# Designing a nanobody against a HEAT repeat protein

The target is a HEAT repeat domain-containing protein from Verrucomicrobiota.

Target sequence: MRISRQQKLWTAWGGCALLIAMLAIAYFSGHIQFMNPANALRSQAEPDRFDGLIYIANKGTEGRRWQYLVIQTLSNDPSPDIREMAVITLRELGKDAESMKCLRKCLATEKEAIVKEAIKDLLWQWQP

Starting nanobody, numbered sequentially along the chain: EVQLLESGGGLVQAGDSLRLSCAASGRTSRLGAMGWFRQAPGKEREFVAAINLIDGSTYYADSVKGRFTISRDNAKNTVYLQMNSLKPEDTAIYYCAASYVIRGDKVNTRSFYRYWGQGTQVTVSS

In silico complex, binder last:
Amino acid sequence: MRISRQQKLWTAWGGCALLIAMLAIAYFSGHIQFMNPANALRSQAEPDRFDGLIYIANKGTEGRRWQYLVIQTLSNDPSPDIREMAVITLRELGKDAESMKCLRKCLATEKEAIVKEAIKDLLWQWQP
Amino acid sequence: EVQLLESGGGLVQAGDSLRLSCAASGRTSRLGAMGWFRQAPGKEREFVAAINLIDGSTYYADSVKGRFTISRDNAKNTVYLQMNSLKPEDTAIYYCAASYVIRGDKVNTRSFYRYWGQGTQVTVSS
């Protein structure tokens, strides 16, 4: 049975299809990662973490599914700009007992003025 | 964080035009919205205009529609308020405001904006 020419043709088309599929997977993986704020907040690149918080904040109350990540970020992120953005994000998620608990705890230990003022402003806005 | 500096205010006569500028500095690349508010003596600060820095959509208070135009430069670091057909009731301190968040239903709300300029005085005489 001779299949050398047709086998070479199918191998070439199979290679192209595999390459196209791999490019699509890379694109969707990059796109899904960009749209996934958990991955953005785990990034070593501070701008990625900033973009992740903006994504969550722009969801409003629908972003509450990521509240735990925002709270962790406010408590632990080494960047004052990221911690300030976490406070802004909590505001957009809406008044919540868990967020208020975090804000009070973080205010007590926070050293950076821009973050302290953001926390104070939000606690003031959320007073009954 | 972002710092905002307004310029272009002054004394003009009714019917005149004036252009305000607001320069943003600091961490500006992800700003979502910028806008203008104004405060007349004895009154609360009120919304004037805003622009979505992502898609270019503009928003205006009813009192200024058709007379005022908000715009931005290509770098999105500066926004402008072109004020035409000025009236004495436009007399106020004009404040620039900025937010990283953009929510169309909240751009006219003072508490939505985290960052504010010091304001520029506009006085319109009869």
């Amino acid at each position: 049975m001779r299949i050398s020419r047709q086998q070479k043709l199918w191998t070439a088309w199979g290679g192209c299809a595999l390459l196209i599929a791999m490019l699509a997977i890379a694109y969707f993986s990059g796109h899904i990662q960009f749209m996934n704020p958990a991955n953005a907040l785990r990034s070593q690149a501070e701008p990625d973490r900033f973009d992740g918080l903006i994504y969550i904040a722009n969801k409003g109350t629908e972003g509450r599914r990521w509240q735990y990540l925002v709270i962790q970020t406010l408590s632990n992120d080494p960047s004052p700009d990221i911690r300030e953005m976490a406070v802004i994000t909590l505001r957009e998620l809406g008044k919540d007992a868990e967020s208020m608990k975090c804000l009070r705890k973080c205010l007590a230990t926070e050293k950076e003025a821009i973050v302290k003022e953001a926390i104070k402003d939000l606690l003031w806005q959320w007073q009954p | 964080e972002v710092q905002l500096l307004e310029s272009g205010g002054g004394l003009v006569q009714a019917g005149d035009s004036l252009r305000l500028s607001c320069a943003a500095s600091g961490r500006t690349s992800r700003l979502g919205a910028m806008g203008w508010f104004r405060q007349a003596p004895g009154k609360e600060r009120e919304f004037v205009a805003a622009i979505n820095l992502i898609d270019g959509s503009t928003y205006y208070a009813d009192s200024v529609k058709g007379r005022f135009t908000i715009s931005r430069d290509n770098a999105k670091n500066t926004v402008y308020l072109q004020m035409n057909s000025l009236k004495p009731e436009d007399t106020a301190i004009y404040y620039c405001a900025a937010s990283y968040v953009i929510r169309g239903d909240k751009v006219n709300t003072r508490s939505f904006y985290r960052y504010w300029g010091q304001g520029t005085q506009v006085t319109v005489s009869s």

The structures and outcomes here are all computed, so each verdict reflects a predicted interface rather than a measured affinity.

1. What happens when Y100->V and R103->H enter the starting binder's CDR3 loop? The modelled interface deteriorates sharply. Originally, Y100 rests against target F50, I54 and M85, while R103 touches target N58 and forms a salt bridge with target E92. The variant cannot be placed reliably, so lost packing and charge pairing are only plausible explanations. The starting design remains the parent, the best design so far.

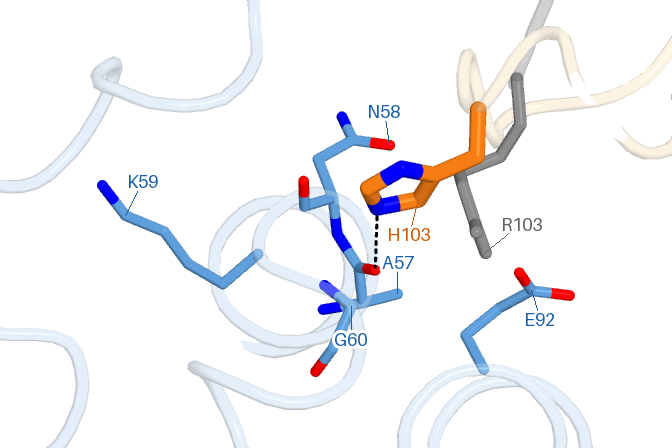
R103->H near target N58 and E92, with the old side chain gray, the new one orange and target residues blue. Each close-up shows one of several predicted models, with close polar atoms joined by dashes; a bond that most other predictions lack is treated as absent in the text.

2. How does CDR3 respond to I102->N and N108->T? The predicted effect is positive, and both substitutions carry forward. Position 102 hydrogen-bonds to target N58 through its backbone with either side chain, and position 108 has no steady target contact before or after. Binder R103 gains contact with target G60, which may reflect a small adjustment of the loop, but neither substitution can be credited alone.

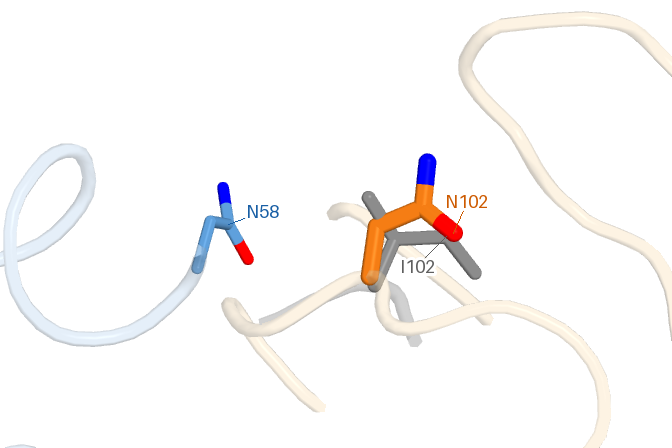
I102->N beside target N58.

3. What follows from R27->S in CDR1 together with R103->V? The predicted effect is strongly negative, so the parent stays. R27 forms salt bridges with target E46 and D81 and lies against target F50, whereas serine holds none of these contacts. V103 only grazes the target and cannot pair with its E92. Removing positive charge from two acidic sites probably explains the decline.

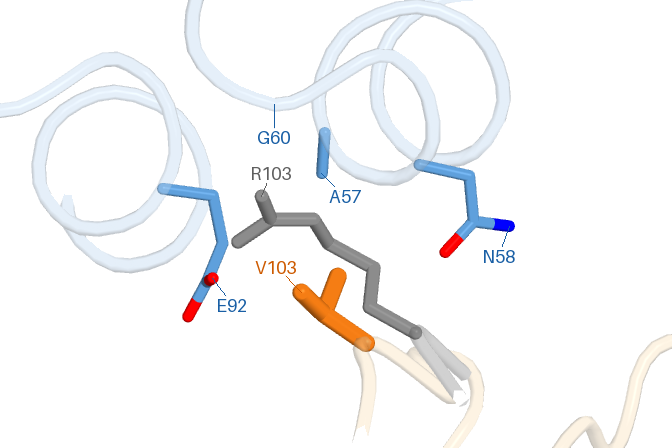
R103->V near target A57, N58, G60 and E92.

4. How do Y100->R and F112->Y fare? The modelled interface deteriorates greatly. R100 still reaches target F50 and M85 but loses target I54, and a charged group likely suits this hydrophobic patch less than an aromatic ring does. Y112 keeps the backbone hydrogen bond to target R91. Elsewhere, binder R114 loses its salt bridge with target D121, although binder E1 and R27 add contacts with target D81.

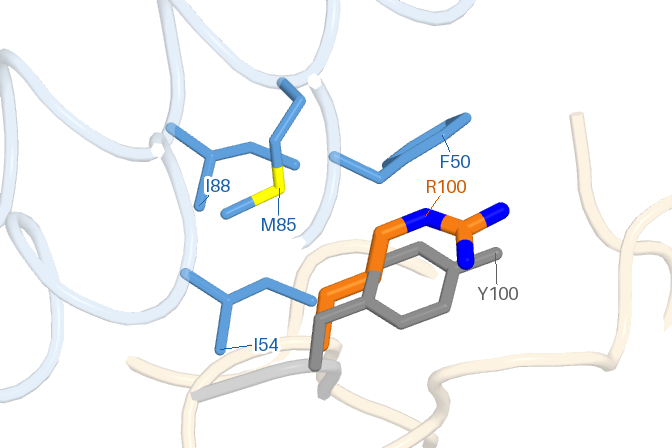
Y100->R among target F50, I54, M85 and I88.

5. What do V101->K and R103->P do? Their predicted effect is very negative. In the parent, V101 sits against target A57 and E92, and R103 pairs with that same glutamate. Proline removes the charge at 103 and restricts the backbone, but with no dependable placement for the variant, the cause remains uncertain.

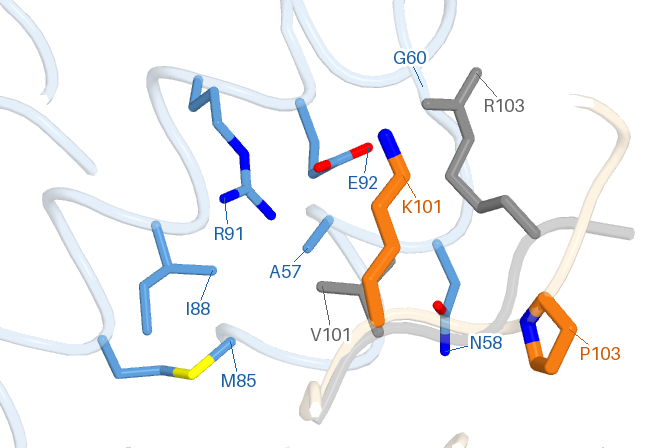
V101->K and R103->P laid onto the parent's pose, near target A57, N58 and E92.

6. Where do V101->L and R114->N lead? The modelled interface deteriorates. Leucine preserves valine's contacts with target A57 and E92. R114, in CDR3, forms salt bridges with target E84 and D121, touches target I88 and A118, and hydrogen-bonds to the backbone of target I114. The shorter, neutral asparagine keeps only the I88 contact, making it the likelier cause, though binder R103 also loses target G60.

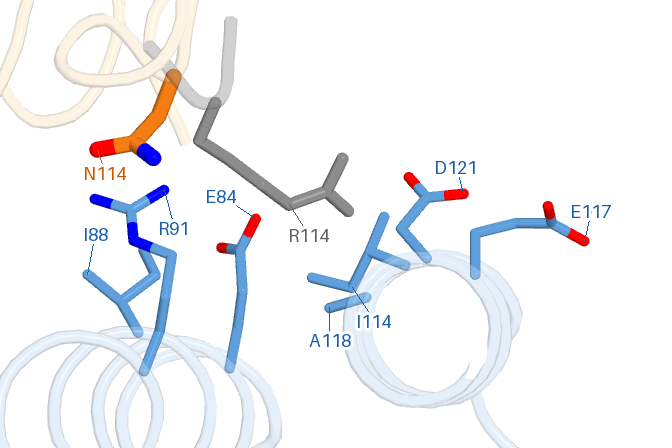
R114->N near target E84, I88, I114, A118 and D121.

7. What comes of G104->P with F112->L? The modelled interface improves, and this variant becomes the parent. Position 104 makes no steady target contact in either form, and L112 retains the backbone hydrogen bond to target R91. Binder K106 gains a salt bridge with target E92, while R103 loses target G60 and R114 loses its bond to target I114. Proline might steady CDR3 in a useful shape, but the trial does not separate the two substitutions.

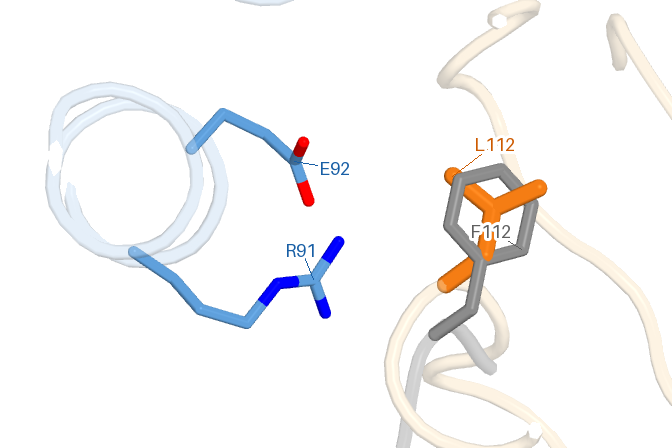
F112->L beside target R91 and E92.

8. How does this parent take R103->L and R114->Q? The predicted effect is negative. L103 still touches target N58 and Q114 still touches target I88, but the arginines' salt bridges with target E92, E84 and D121 disappear. The remaining packing apparently cannot replace that charge pairing, even with a new backbone hydrogen bond from binder Y100 to target N58.

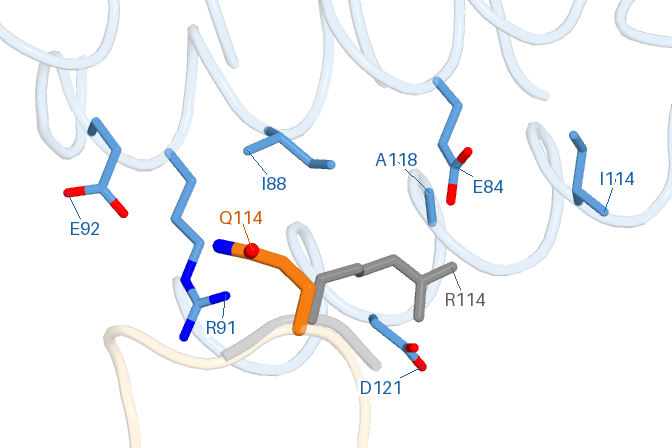
R114->Q near target E84, I88 and D121.

9. What is the effect of R27->F and S111->G? The modelled interface deteriorates markedly. F27 loses the salt bridges with target E46 and D81 and, although aromatic, does not settle against target F50. CDR1 seems to rearrange: binder T28 and S29 gain contacts, while binder R30 loses its packing against target F50 and D51. G111 keeps the backbone bond to target R91, so suspicion falls mainly on position 27.

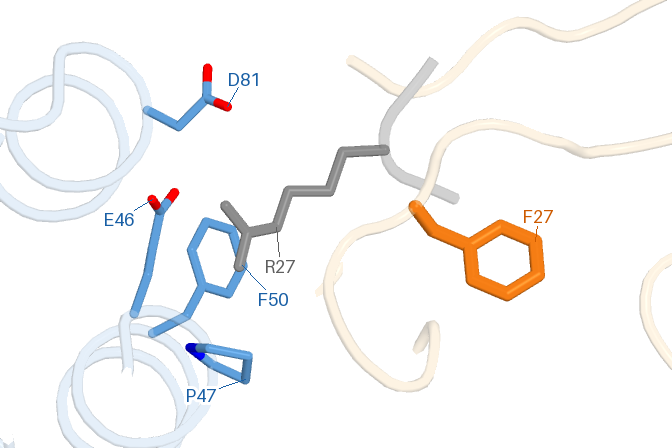
R27->F near target E46, P47, F50 and D81.

10. What if R27->I is paired with Y115->R? The predicted effect is strongly negative. Isoleucine loses all of R27's steady contacts, as serine and phenylalanine do. At the end of CDR3, R115 trades tyrosine's hydrogen bond and packing with target E84 for a salt bridge, and binder L112 loses its bond to target R91. The new charge pair does not appear to offset these losses.

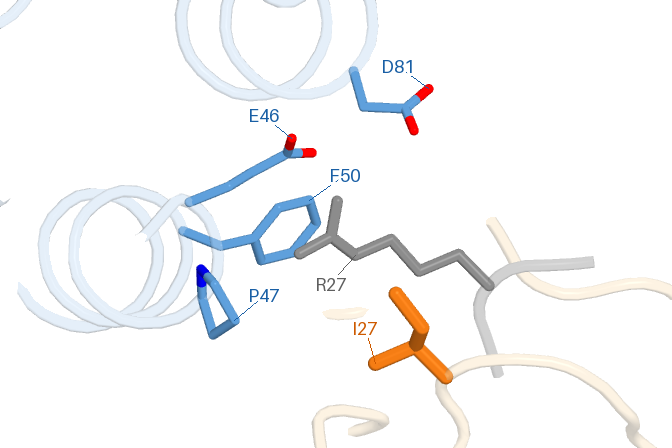
R27->I beside target E46, F50 and D81.

11. How do the aromatic substitutions V101->F and N102->Y turn out? The modelled interface deteriorates severely. The parent's V101 touches target E92, and the backbone of N102 bonds to target N58. Two adjacent rings may crowd this stretch, but the variant's position is too uncertain to show it.

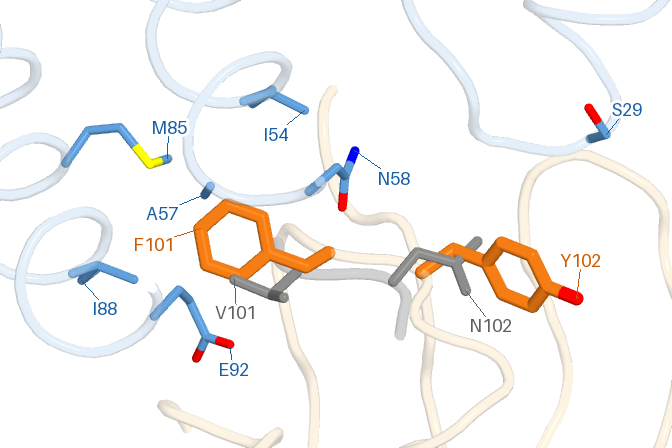
V101->F and N102->Y near target A57, N58 and E92.

12. What about V101->F alongside Y115->E? The predicted effect is again very negative, with no trustworthy arrangement of the complex. Glutamate replaces a tyrosine that hydrogen-bonds to target E84, and two acids there could repel. Phenylalanine at 101, where valine touches target E92, is also suspect, though it is never tested alone.

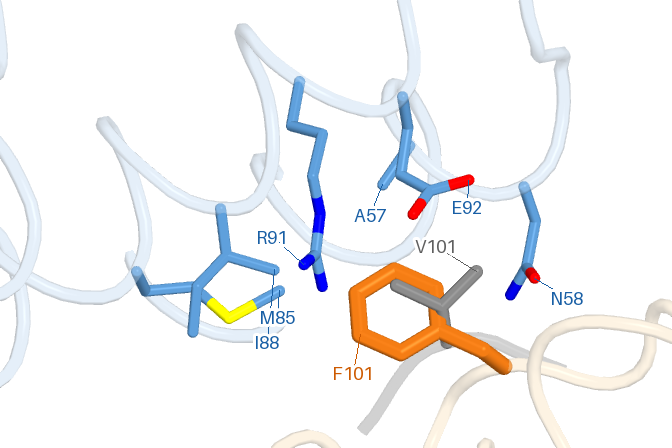
V101->F near target A57, M85, I88 and E92.

13. What results from N102->L and L112->D? The modelled interface deteriorates steeply. L102 preserves the backbone bond to target N58. D112 exchanges a backbone hydrogen bond for a salt bridge with target R91, but it also lies close to the negatively charged target E92. That repulsion may outweigh the attraction, which is a reason to check the neighbours of any salt bridge partner.

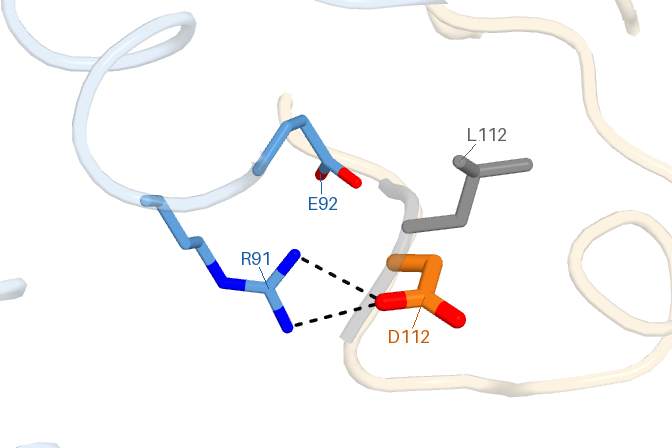
L112->D beside target R91 and E92.

14. Do K106->R and T109->S change the picture? The predicted effect is about neutral, and the parent is kept. Arginine maintains lysine's salt bridge with target E92 but approaches the like charge of target R91. Position 109 has no steady target contact either way, and binder R103 regains target G60. Small gains and costs may cancel.

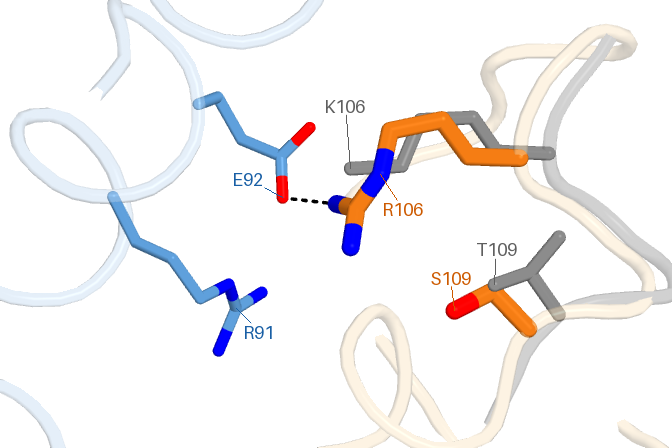
K106->R and T109->S near target R91 and E92.

15. How does the design respond to Y100->L and V101->P? The modelled interface deteriorates greatly, and the variant has no reliable pose. In the parent, Y100 covers target F50, I54 and M85, while V101 meets target E92. Leucine is hydrophobic but may be too small for that patch, and proline could distort the loop.

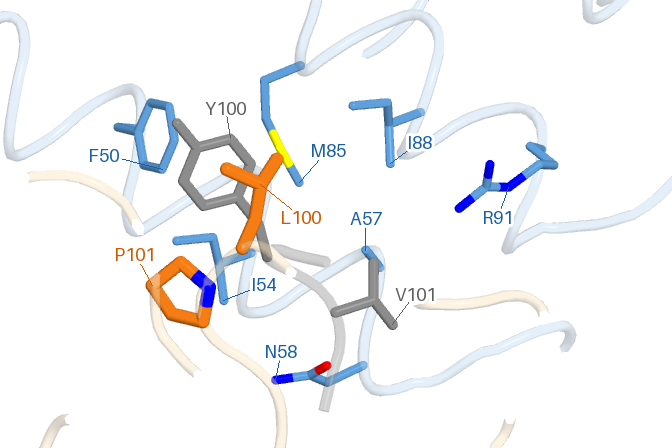
Y100->L and V101->P near target F50, I54 and M85.

16. What happens when K106->R accompanies A33->T in CDR1? The modelled interface improves, and both substitutions join the parent. R106 pairs with target E92, this time without closely approaching target R91. Binder R103 gains target G60 and a hydrogen bond to the backbone of target E92, while binder L112 loses its bond to target R91. Position 33 makes no steady target contact before or after, so any contribution from threonine is presumably indirect.

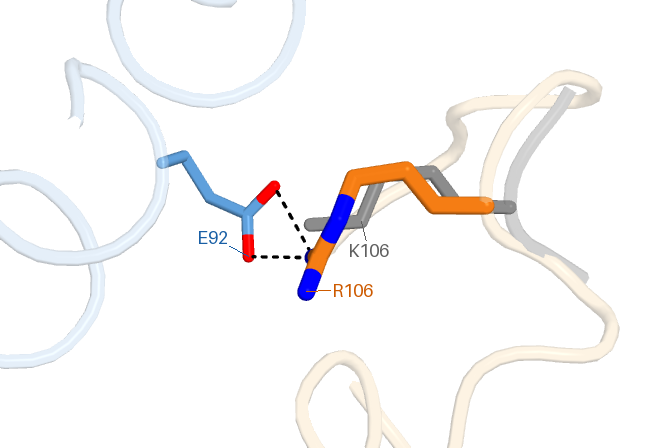
K106->R beside target E92.

17. Where do N102->G and R103->T leave the design? The predicted effect is heavily negative. Glycine keeps the backbone bond to target N58. Threonine merely brushes that residue, giving up arginine's contact with target G60 and both its bonds to target E92, and binder V101 loses target A57. The result fits a need for both length and positive charge at 103, though glycine may also loosen the loop.

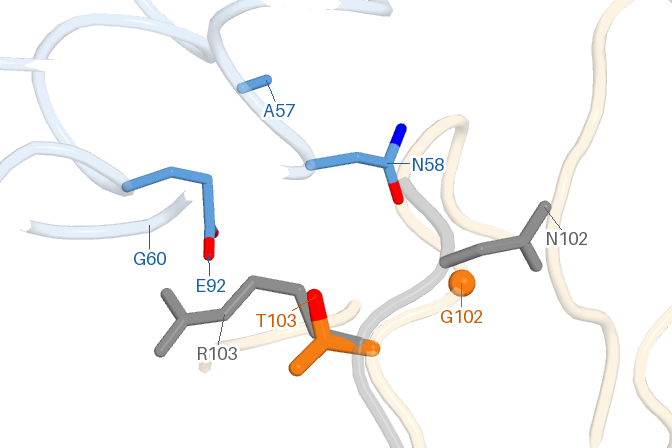
R103->T and N102->G near target A57, N58, G60 and E92.

18. What do R30->W and R106->S bring? The modelled interface deteriorates sharply, so neither is kept. Tryptophan retains packing against target F50 and I54 and adds target P47, but a hydrogen bond replaces the salt bridge with target D51. S106 loses target E92, and binder R103 loses its bond to that residue's backbone. Lost charge pairing at either site could be responsible.

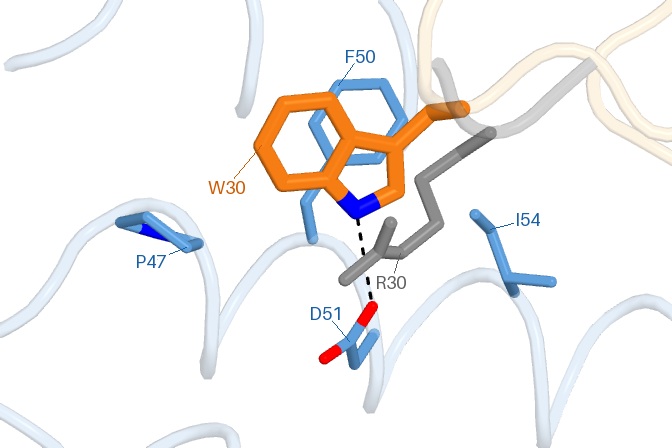
R30->W near target P47, F50, D51 and I54.

The best design comes from trial 16 and carries A33->T, I102->N, G104->P, K106->R, N108->T and F112->L. Its modelled interface is greatly improved over the start and is predicted with confidence.

Final sequence: EVQLLESGGGLVQAGDSLRLSCAASGRTSRLGTMGWFRQAPGKEREFVAAINLIDGSTYYADSVKGRFTISRDNAKNTVYLQMNSLKPEDTAIYYCAASYVNRPDRVTTRSLYRYWGQGTQVTVSS

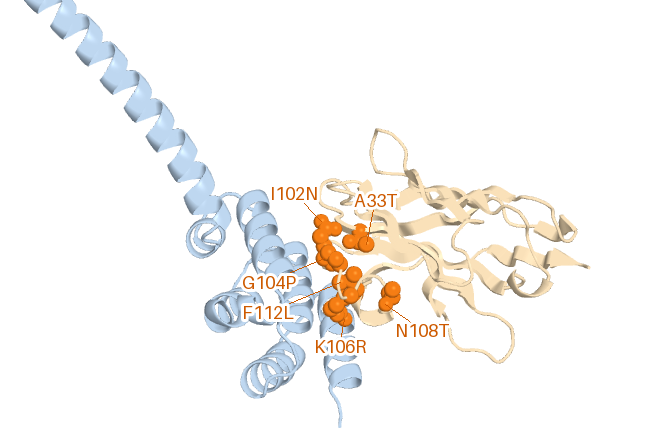
The final complex, with the target pale blue, the binder pale orange and side chains that differ from the start as orange spheres.

Against this target, the predictions favor long, positively charged binder side chains at the acidic sites: R27 for target E46 and D81, R30 for target D51, R103 and an arginine or lysine at 106 for target E92, and R114 for target E84 and D121. They also favor aromatic Y100 over target F50, I54 and M85, a modest aliphatic residue at 101, and Y115 as a hydrogen-bond partner for target E84. Binder position 102 holds target N58 through its backbone. The gains all come from substitutions around these anchors, and because substitutions are always paired, individual roles remain inferences. The predictions argue against replacing the anchoring arginines with neutral residues, removing the ring at 100, putting phenylalanine, lysine or proline at 101, and placing acids near target E84 or E92.